# Nanobody design against a Bacillales CDI immunity protein

An aspartate, set in a loop between an isoleucine and a proline, lies in the middle of this binding site, with nonpolar side chains and a stretch of accessible backbone nearby. The target is a CDI immunity protein domain-containing protein from Bacillales, possibly just one domain of it, and the binder is a nanobody. None of these binders has been made or assayed, so every structure and binding effect is a prediction.

Target sequence: MSEEVFIIEEFSEKVELMRLYYKIIGDGKFMEAIENFKNKQGFGIDPVCCIFANEYQPGEEGYFGETGVNFSIQPPMAEVEENAIVDENVFFQYLTEAGEDYLTRRPQDRTRVEVSLKELKEILNLS

Starting nanobody: QVQLQESGGGLVQAGGSLRLSCAASGSLSSFDLVGWYRQAPGKEREQVAGIFINGYTFYADSVKGRFTISRDNDTVYLQMNSLKPEDTAVYYCAAGNGYRGRYGSSIDYWGQGTQVTVSS

Backbone model:
């Protein structure tokens, strides 16, 4: 395994990785992922994961700051570890997009998704 | 509980092919990730290939273009072509459903392993 780590800087590439993450965890785990997010805990399936900044302490390997969310893809699925670090507003925007996509397939869950996203928005203190 | 059993390993000449199978005692269709790992003598176990529940596949660089993972409801396969002596290892089938937080394992179940030996 390469020990190289890349931080994605291009916003469109970050969006693509976030969308890939939700595709990989799939509809079966989508609601569970949201519940984890409400505890500010990530959710992952190796080699793809989502981790909140509060899960690290300063100085630890992988630490990326006091706030934000890191979506990452690891070898062997990627040639080197790639990281898409976004603020919580961006995180929530694309989680909402993933939720609408989920609801195209699972419309019966609309109230559950909307309630969970509203609760998460409050937990993250977003306007 | 799901039990996984590998088959199809053995001795093969370099350049040859083998097809590994992993039979599950239950359905594999509900796992988020099913795949193959391998461990060579004196080395750590490494992920070789995986297939997610949505059908997306991935491979270690060392086997890309030579190995193909596939699955049906009860079985996952690894077609191994153009085998090299470096592919010699015990191959393990694995299945799991992901993890919460930053620590944990995506793999909940492991097979017993099947030996693949590639001679020059």
């Amino acid at each position: 395994m390469s020990e190289e780590v890349f931080i994605i800087e291009e916003f469109s590439e970050k969006v693509e990785l976030m969308r890939l993450y939700y595709k990989i965890i799939g509809d079966g785990k989508f609601m569970e992922a949201i519940e984890n997010f409400k505890n500010k805990q990530g959710f992952g399936i190796d080699p793809v994961c989502c981790i909140f900044a509060n899960e690290y302490q300063p100085g630890e390997e992988g630490y990326f700051g006091e706030t934000g969310v890191n979506f990452s893809i690891q070898p062997p699925m990627a040639e080197v570890e790639e990281n898409a670090i976004v603020d919580e507003n961006v995180f929530f925007q694309y989680l909402t997009e993933a939720g609408e996509d989920y609801l195209t397939r699972r419309p019966q869950d609309r109230t559950r998704v909307e309630v969970s996203l509203k609760e998460l928005k409050e937990i993250l203190n977003l306007s | 509980q799901v039990q996984l059993q590998e088959s199809g390993g053995g001795l093969v000449q370099a350049g040859g092919s083998l097809r590994l199978s992993c039979a599950a005692s239950g359905s594999l269709s509900s796992f988020d990730l099913v795949g193959w790992y391998r461990q060579a003598p004196g080395k750590e176990r490494e992920q070789v290939a995986g297939i997610f529940i949505n059908g997306y596949t991935f491979y270690a660089d060392s086997v890309k273009g030579r190995f193909t993972i596939s699955r049906d409801n009860d079985t996952v396969y690894l077609q191994m072509n153009s085998l090299k002596p470096e592919d010699t290892a015990v191959y393990y089938c694995a299945a799991g459903n992901g993890y919460r937080g930053r620590y944990g394992s995506s793999i909940d179940y492991w097979g017993q392993g099947t030996q693949v030996t590639v001679s020059s």

Residues are numbered sequentially along each chain, not by an antibody scheme. Each mutant is built from the running best and compared with it.

## 1. Arginine 102 to threonine

This CDR3 mutation leaves predicted binding about the same and is not kept. Arg102 lies against the target's Ile51, Glu55 and Tyr56 and forms a salt bridge with Glu60. Threonine retains only Glu55, through packing and a backbone hydrogen bond, while the binder's Tyr99 picks up target Cys49. The salt bridge appears dispensable.

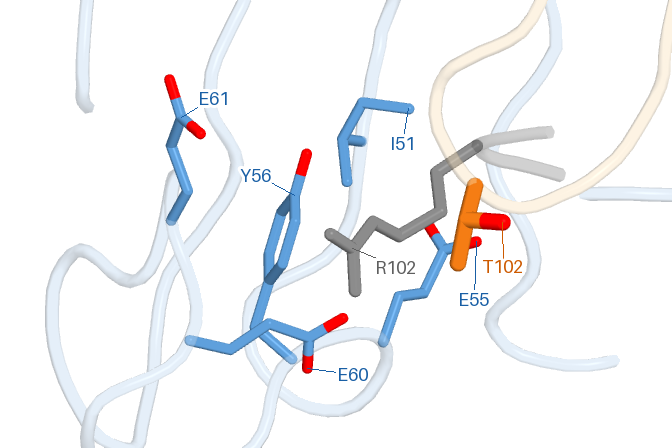
Arginine 102 to threonine near Ile51, Glu55, Tyr56 and Glu60, with the old side chain gray, the new one orange and target residues blue. In every panel, a dashed line is a polar contact in that particular model; the text counts only contacts that most of the models share.

## 2. Tyrosine 99 to tryptophan

The modelled interface holds level, so tyrosine stays. Both residues bond backbone to backbone with target Gly44. Tryptophan gives up packing against Gly44 and Asp46, and the hydrogen bond to Asp46, but reaches the target's Cys49 and Ile51, apparently an even trade.

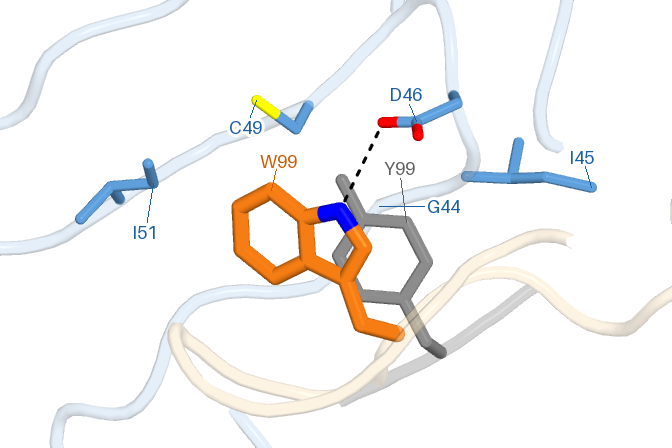
Tyrosine 99 to tryptophan beside target Gly44, Asp46, Cys49 and Ile51.

## 3. Arginine 102 to proline and serine 106 to glycine

The double mutant is predicted to bind more weakly and is dropped. It cannot be placed reliably on the target. Ser106 normally touches target Ile45 and Asp46 and hydrogen-bonds to the Asp46 backbone. Glycine removes that side chain, and proline restricts the CDR3 backbone, so either could be responsible.

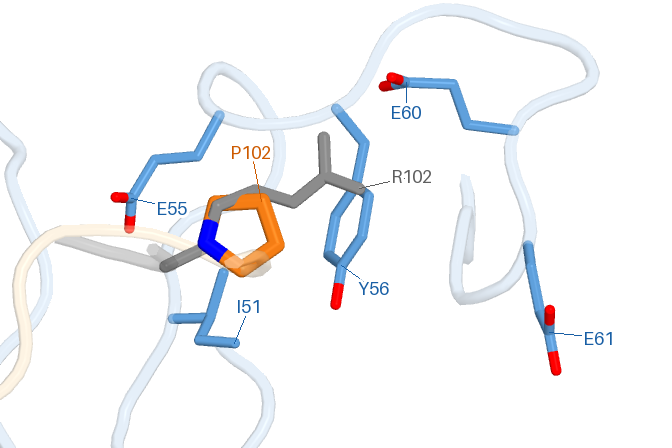
Arginine 102 to proline near target Ile51, Glu55, Tyr56 and Glu60.

## 4. Tyrosine 59 to proline and glycine 98 to arginine

A large predicted loss rules out this pair, and the binding mode becomes uncertain. Tyr59 only grazes target Pro76, as Gly98 does Gly44 and Ile45. Proline could distort the strand at the end of CDR2, or arginine could be too large for the space under CDR3.

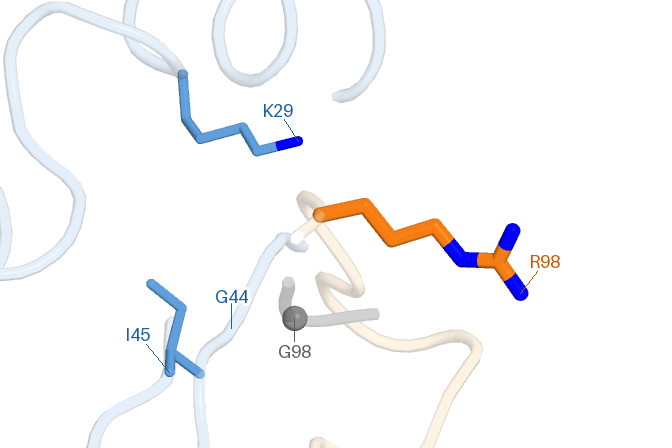
Glycine 98 to arginine near target Lys29, Gly44 and Ile45, with the mutant laid onto the earlier design's pose.

## 5. Asparagine 54 to phenylalanine

The modelled interface deteriorates sharply, and the mutant is discarded. Asn54, in CDR2, hydrogen-bonds to the backbone of Lys23 in a target helix. A phenyl ring cannot make that bond and may be too bulky here, though no dependable pose emerges to show a clash.

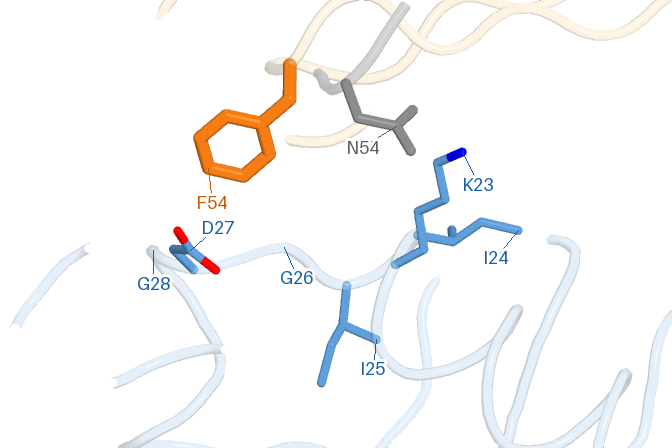
Asparagine 54 to phenylalanine beside target Lys23, Ile24 and Gly26.

## 6. Tyrosine 56 to isoleucine

This mutant is predicted to bind much more tightly and becomes the running best. The binder's Tyr56, in CDR2, spans target Ile24 and Met77. Isoleucine leaves Met77 and settles against Lys23 and Ile24, while Leu33 in CDR1 gains contact with target Asp46. A compact aliphatic group probably fits the helix surface better than a ring.

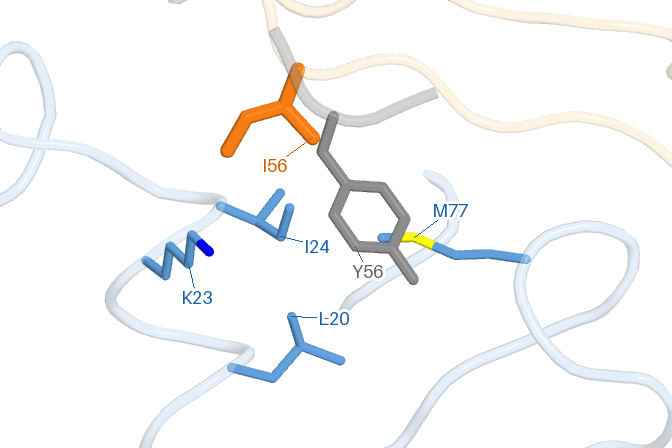
Tyrosine 56 to isoleucine among target Lys23, Ile24 and Met77.

## 7. Asparagine 54 to valine

The modelled interface improves, and valine is carried forward with Ile56. The hydrogen bond to target Lys23 gives way to nonpolar contact with Ile24, which the binder's Ile56 no longer touches. Since valine does without that bond, size is the likelier reason for the earlier loss with phenylalanine.

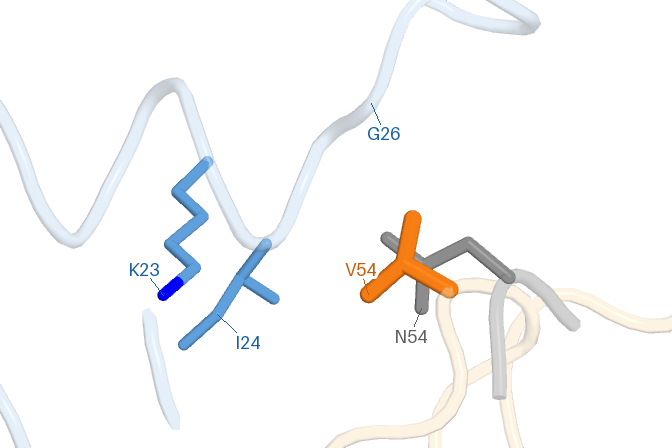
Asparagine 54 to valine beside target Lys23, Ile24 and Gly26.

## 8. Phenylalanine 52 to isoleucine and phenylalanine 58 to histidine

The pair is far inferior by the score and is rejected, with no trustworthy placement on the target. Phe52 covers target Ile24, Ile45, Asp46, Pro47 and Met77, while Phe58 covers Pro47, Pro76 and Met77. A smaller side chain and a more polar ring probably suit this largely hydrophobic patch poorly, but their effects cannot be separated.

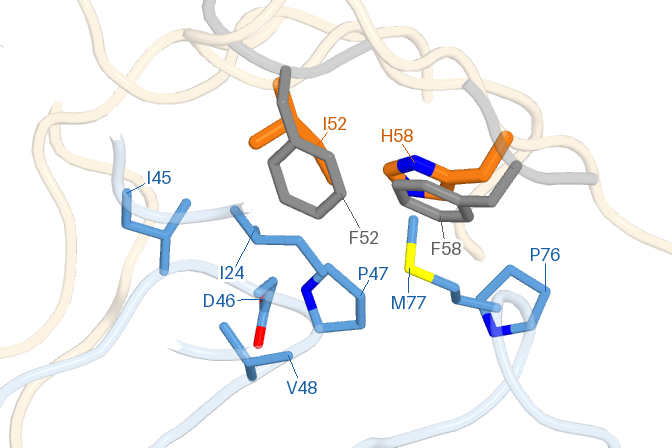
Phenylalanine 52 to isoleucine and phenylalanine 58 to histidine over target Ile24, Ile45, Pro47, Pro76 and Met77.

## 9. Tyrosine 99 to phenylalanine

Predicted binding weakens, so the running best stands. The backbone bond to target Gly44 survives, but the hydrogen bond to Asp46 and the packing against both residues disappear. The binder's Arg100 also loses a salt bridge with target Glu32, and Ser106 shifts its Asp46 bond from backbone to side chain. In this setting, the hydroxyl may help seat the ring.

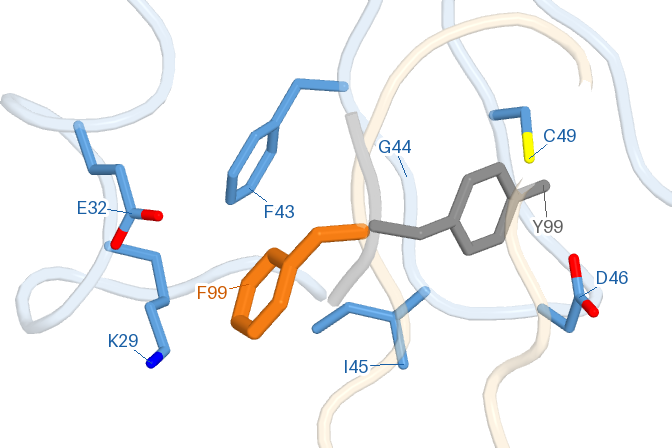
Tyrosine 99 to phenylalanine near target Glu32, Gly44, Ile45 and Asp46.

## 10. Leucine 33 to asparagine and glycine 101 to lysine

These mutations bring a steep predicted loss and are abandoned. Leu33 rests against target Asp46, and Gly101 bonds backbone to backbone with target Gly42. Lysine may disturb that close approach, or asparagine may fill leucine's place badly. The mutant's pose is too uncertain to tell.

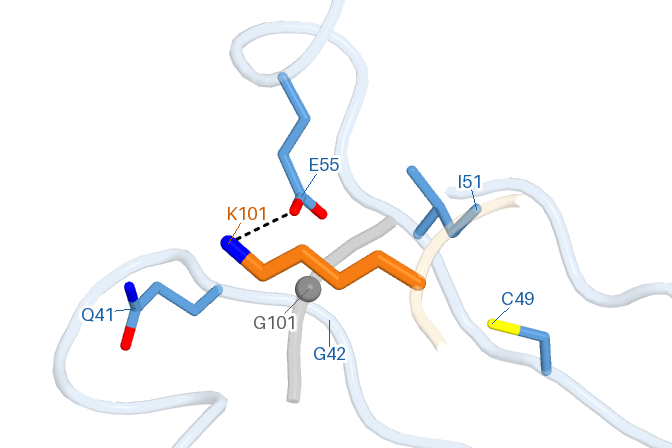
Glycine 101 to lysine near target Gln41, Gly42, Cys49 and Ile51.

## 11. Serine 105 to isoleucine

The mutant is predicted to bind much more weakly and is set aside. Ser105 only brushes target Asp46, whereas isoleucine presses against it. The binder also loses the Tyr99 hydrogen bond to Asp46 and the Arg100 salt bridge to Glu32. Crowding a carboxylate with hydrocarbon while depriving it of a polar partner is probably costly.

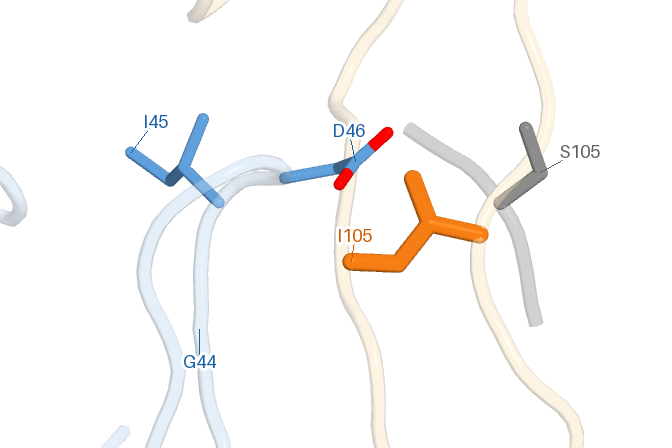
Serine 105 to isoleucine beside target Gly44, Ile45 and Asp46.

## 12. Glycine 98 to alanine and tyrosine 99 to phenylalanine

Together these give a predicted gain, and both join the running best. Alanine turns glycine's glancing contact into packing against target Phe43 and Ile45. Phe99 keeps the Gly44 backbone bond and now lies along Gly44, Ile45, Asp46 and Cys49. Phe99 alone was a loss on the same parent, so Ala98 makes the difference, perhaps by filling a small gap and steadying the loop. Alanine is not tested with tyrosine.

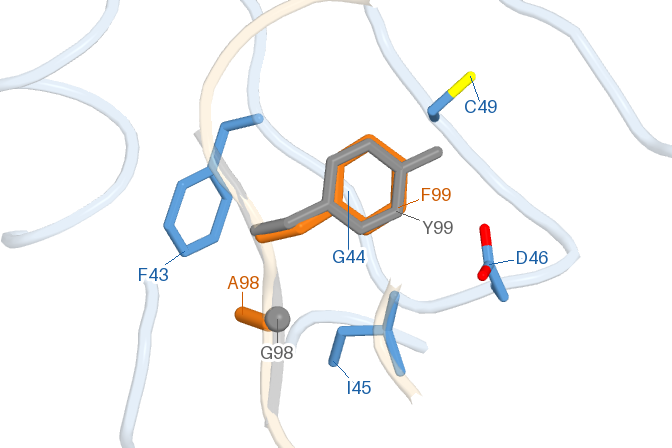
Glycine 98 to alanine and tyrosine 99 to phenylalanine along target Phe43, Gly44, Ile45, Asp46 and Cys49.

## 13. Phenylalanine 58 to alanine

The modelled interface deteriorates badly, and phenylalanine stays. Alanine keeps target Met77 but loses Pro47 and Pro76. Other binder contacts shift: Phe52 leaves Met77, Gln47 moves from Pro76 to Met77, and Leu33 from Asp46 to Ile45. The ring seems to hold this side of the interface in register.

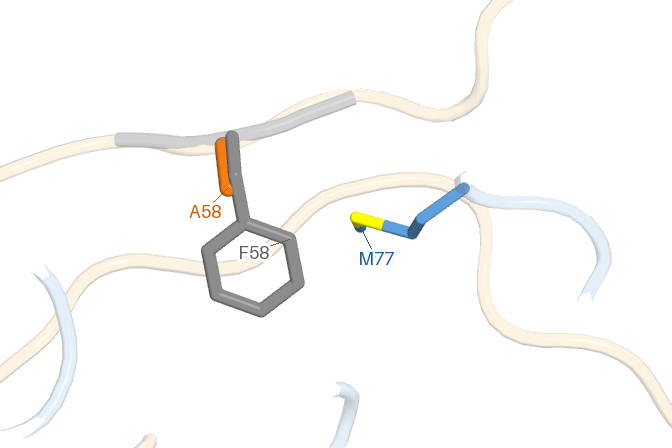
Phenylalanine 58 to alanine near target Met77, with the old binder laid onto the new pose.

## 14. Isoleucine 56 to valine

By the score the two are about equal, and isoleucine is retained. Ile56 contacts target Lys23, while valine contacts Ile24 instead. Either branched aliphatic side chain seems to suit this helix.

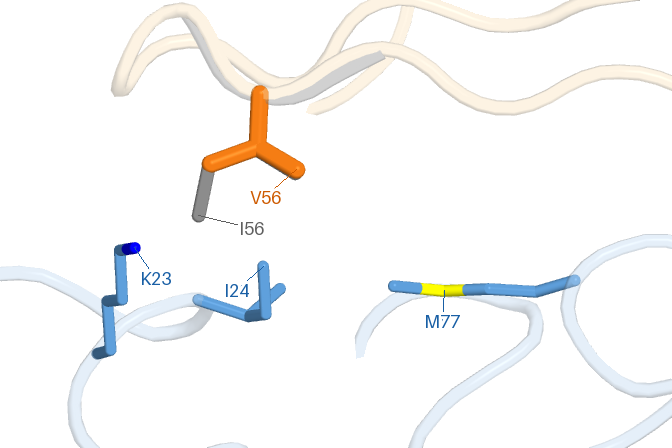
Isoleucine 56 to valine near target Lys23, Ile24 and Met77.

## 15. Phenylalanine 52 to leucine

A large predicted loss follows, and the mutation is not adopted. Leucine keeps target Ile24 but loses Ile45, Asp46, Pro47 and Met77. The binder's Val54 also comes away from Ile24, and Asp32 stops packing against Lys29. Hydrophobicity alone appears insufficient without the ring's breadth.

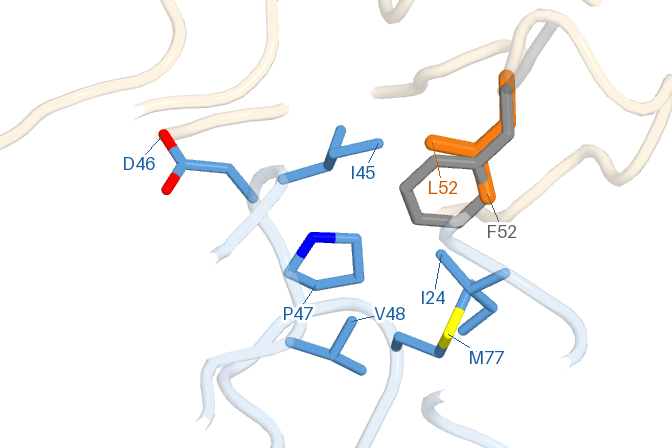
Phenylalanine 52 to leucine among target Ile24, Ile45, Asp46, Pro47 and Met77.

## 16. Tyrosine 103 to arginine and isoleucine 107 to aspartate

Predicted binding is essentially unchanged, and neither mutation is kept. Tyr103 only skims target Glu60, whereas arginine forms a salt bridge with Asp46. Position 107 has no stable target contact either way. The new bridge may be offset by lost packing between binder Leu33, Ala98 and Arg102 and target Asp46, Ile45 and Ile51, respectively.

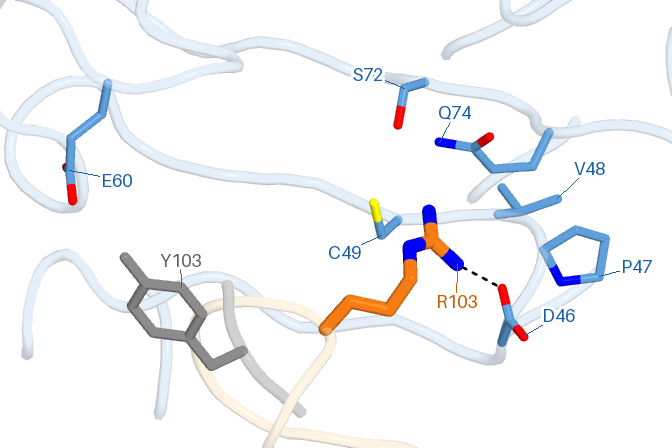
Tyrosine 103 to arginine near target Asp46 and Glu60.

## What this target wants from a binder

The best design overall is mutant 12, carrying Val54, Ile56, Ala98 and Phe99. It is predicted to bind much more tightly than the starting nanobody, and its interface is modelled with confidence.

Final sequence: QVQLQESGGGLVQAGGSLRLSCAASGSLSSFDLVGWYRQAPGKEREQVAGIFIVGITFYADSVKGRFTISRDNDTVYLQMNSLKPEDTAVYYCAAGNAFRGRYGSSIDYWGQGTQVTVSS

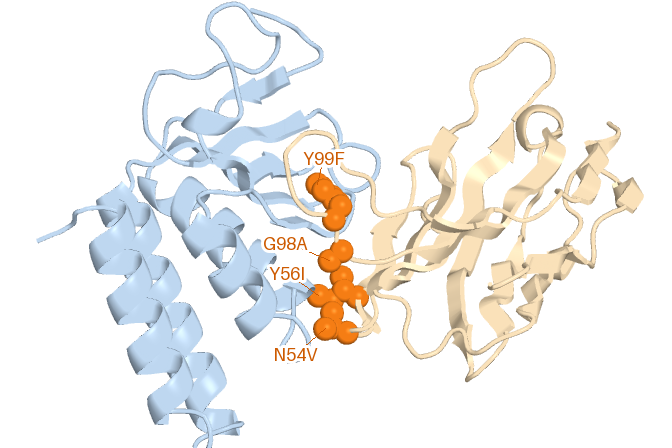
The final complex, with the target pale blue, the binder pale orange and side chains that differ from the start as orange spheres.

In CDR2, the predictions favor phenylalanine at 52 and 58, covering the target's hydrophobic patch around Pro47 and Met77. Beside the helix bearing target Lys23 and Ile24, they favor compact, branched side chains: valine at 54 and isoleucine or valine at 56.

In CDR3, they favor alanine at 98 paired with phenylalanine at 99, with binder residues 99 and 101 bonding to the target backbone at Gly44 and Gly42. Serines 105 and 106 give target Asp46 small polar partners. Salt bridges look less decisive, since losing one at 102 or adding one at 103 changes little.

The predictions argue against shrinking either CDR2 phenylalanine, placing a ring at 54, putting a bulky hydrophobe at 105, or using Phe99 with Gly98. Proline at 59 or 102, long basic residues at 98 or 101, asparagine at 33 and glycine at 106 also warrant caution, though each appears only in a double mutant.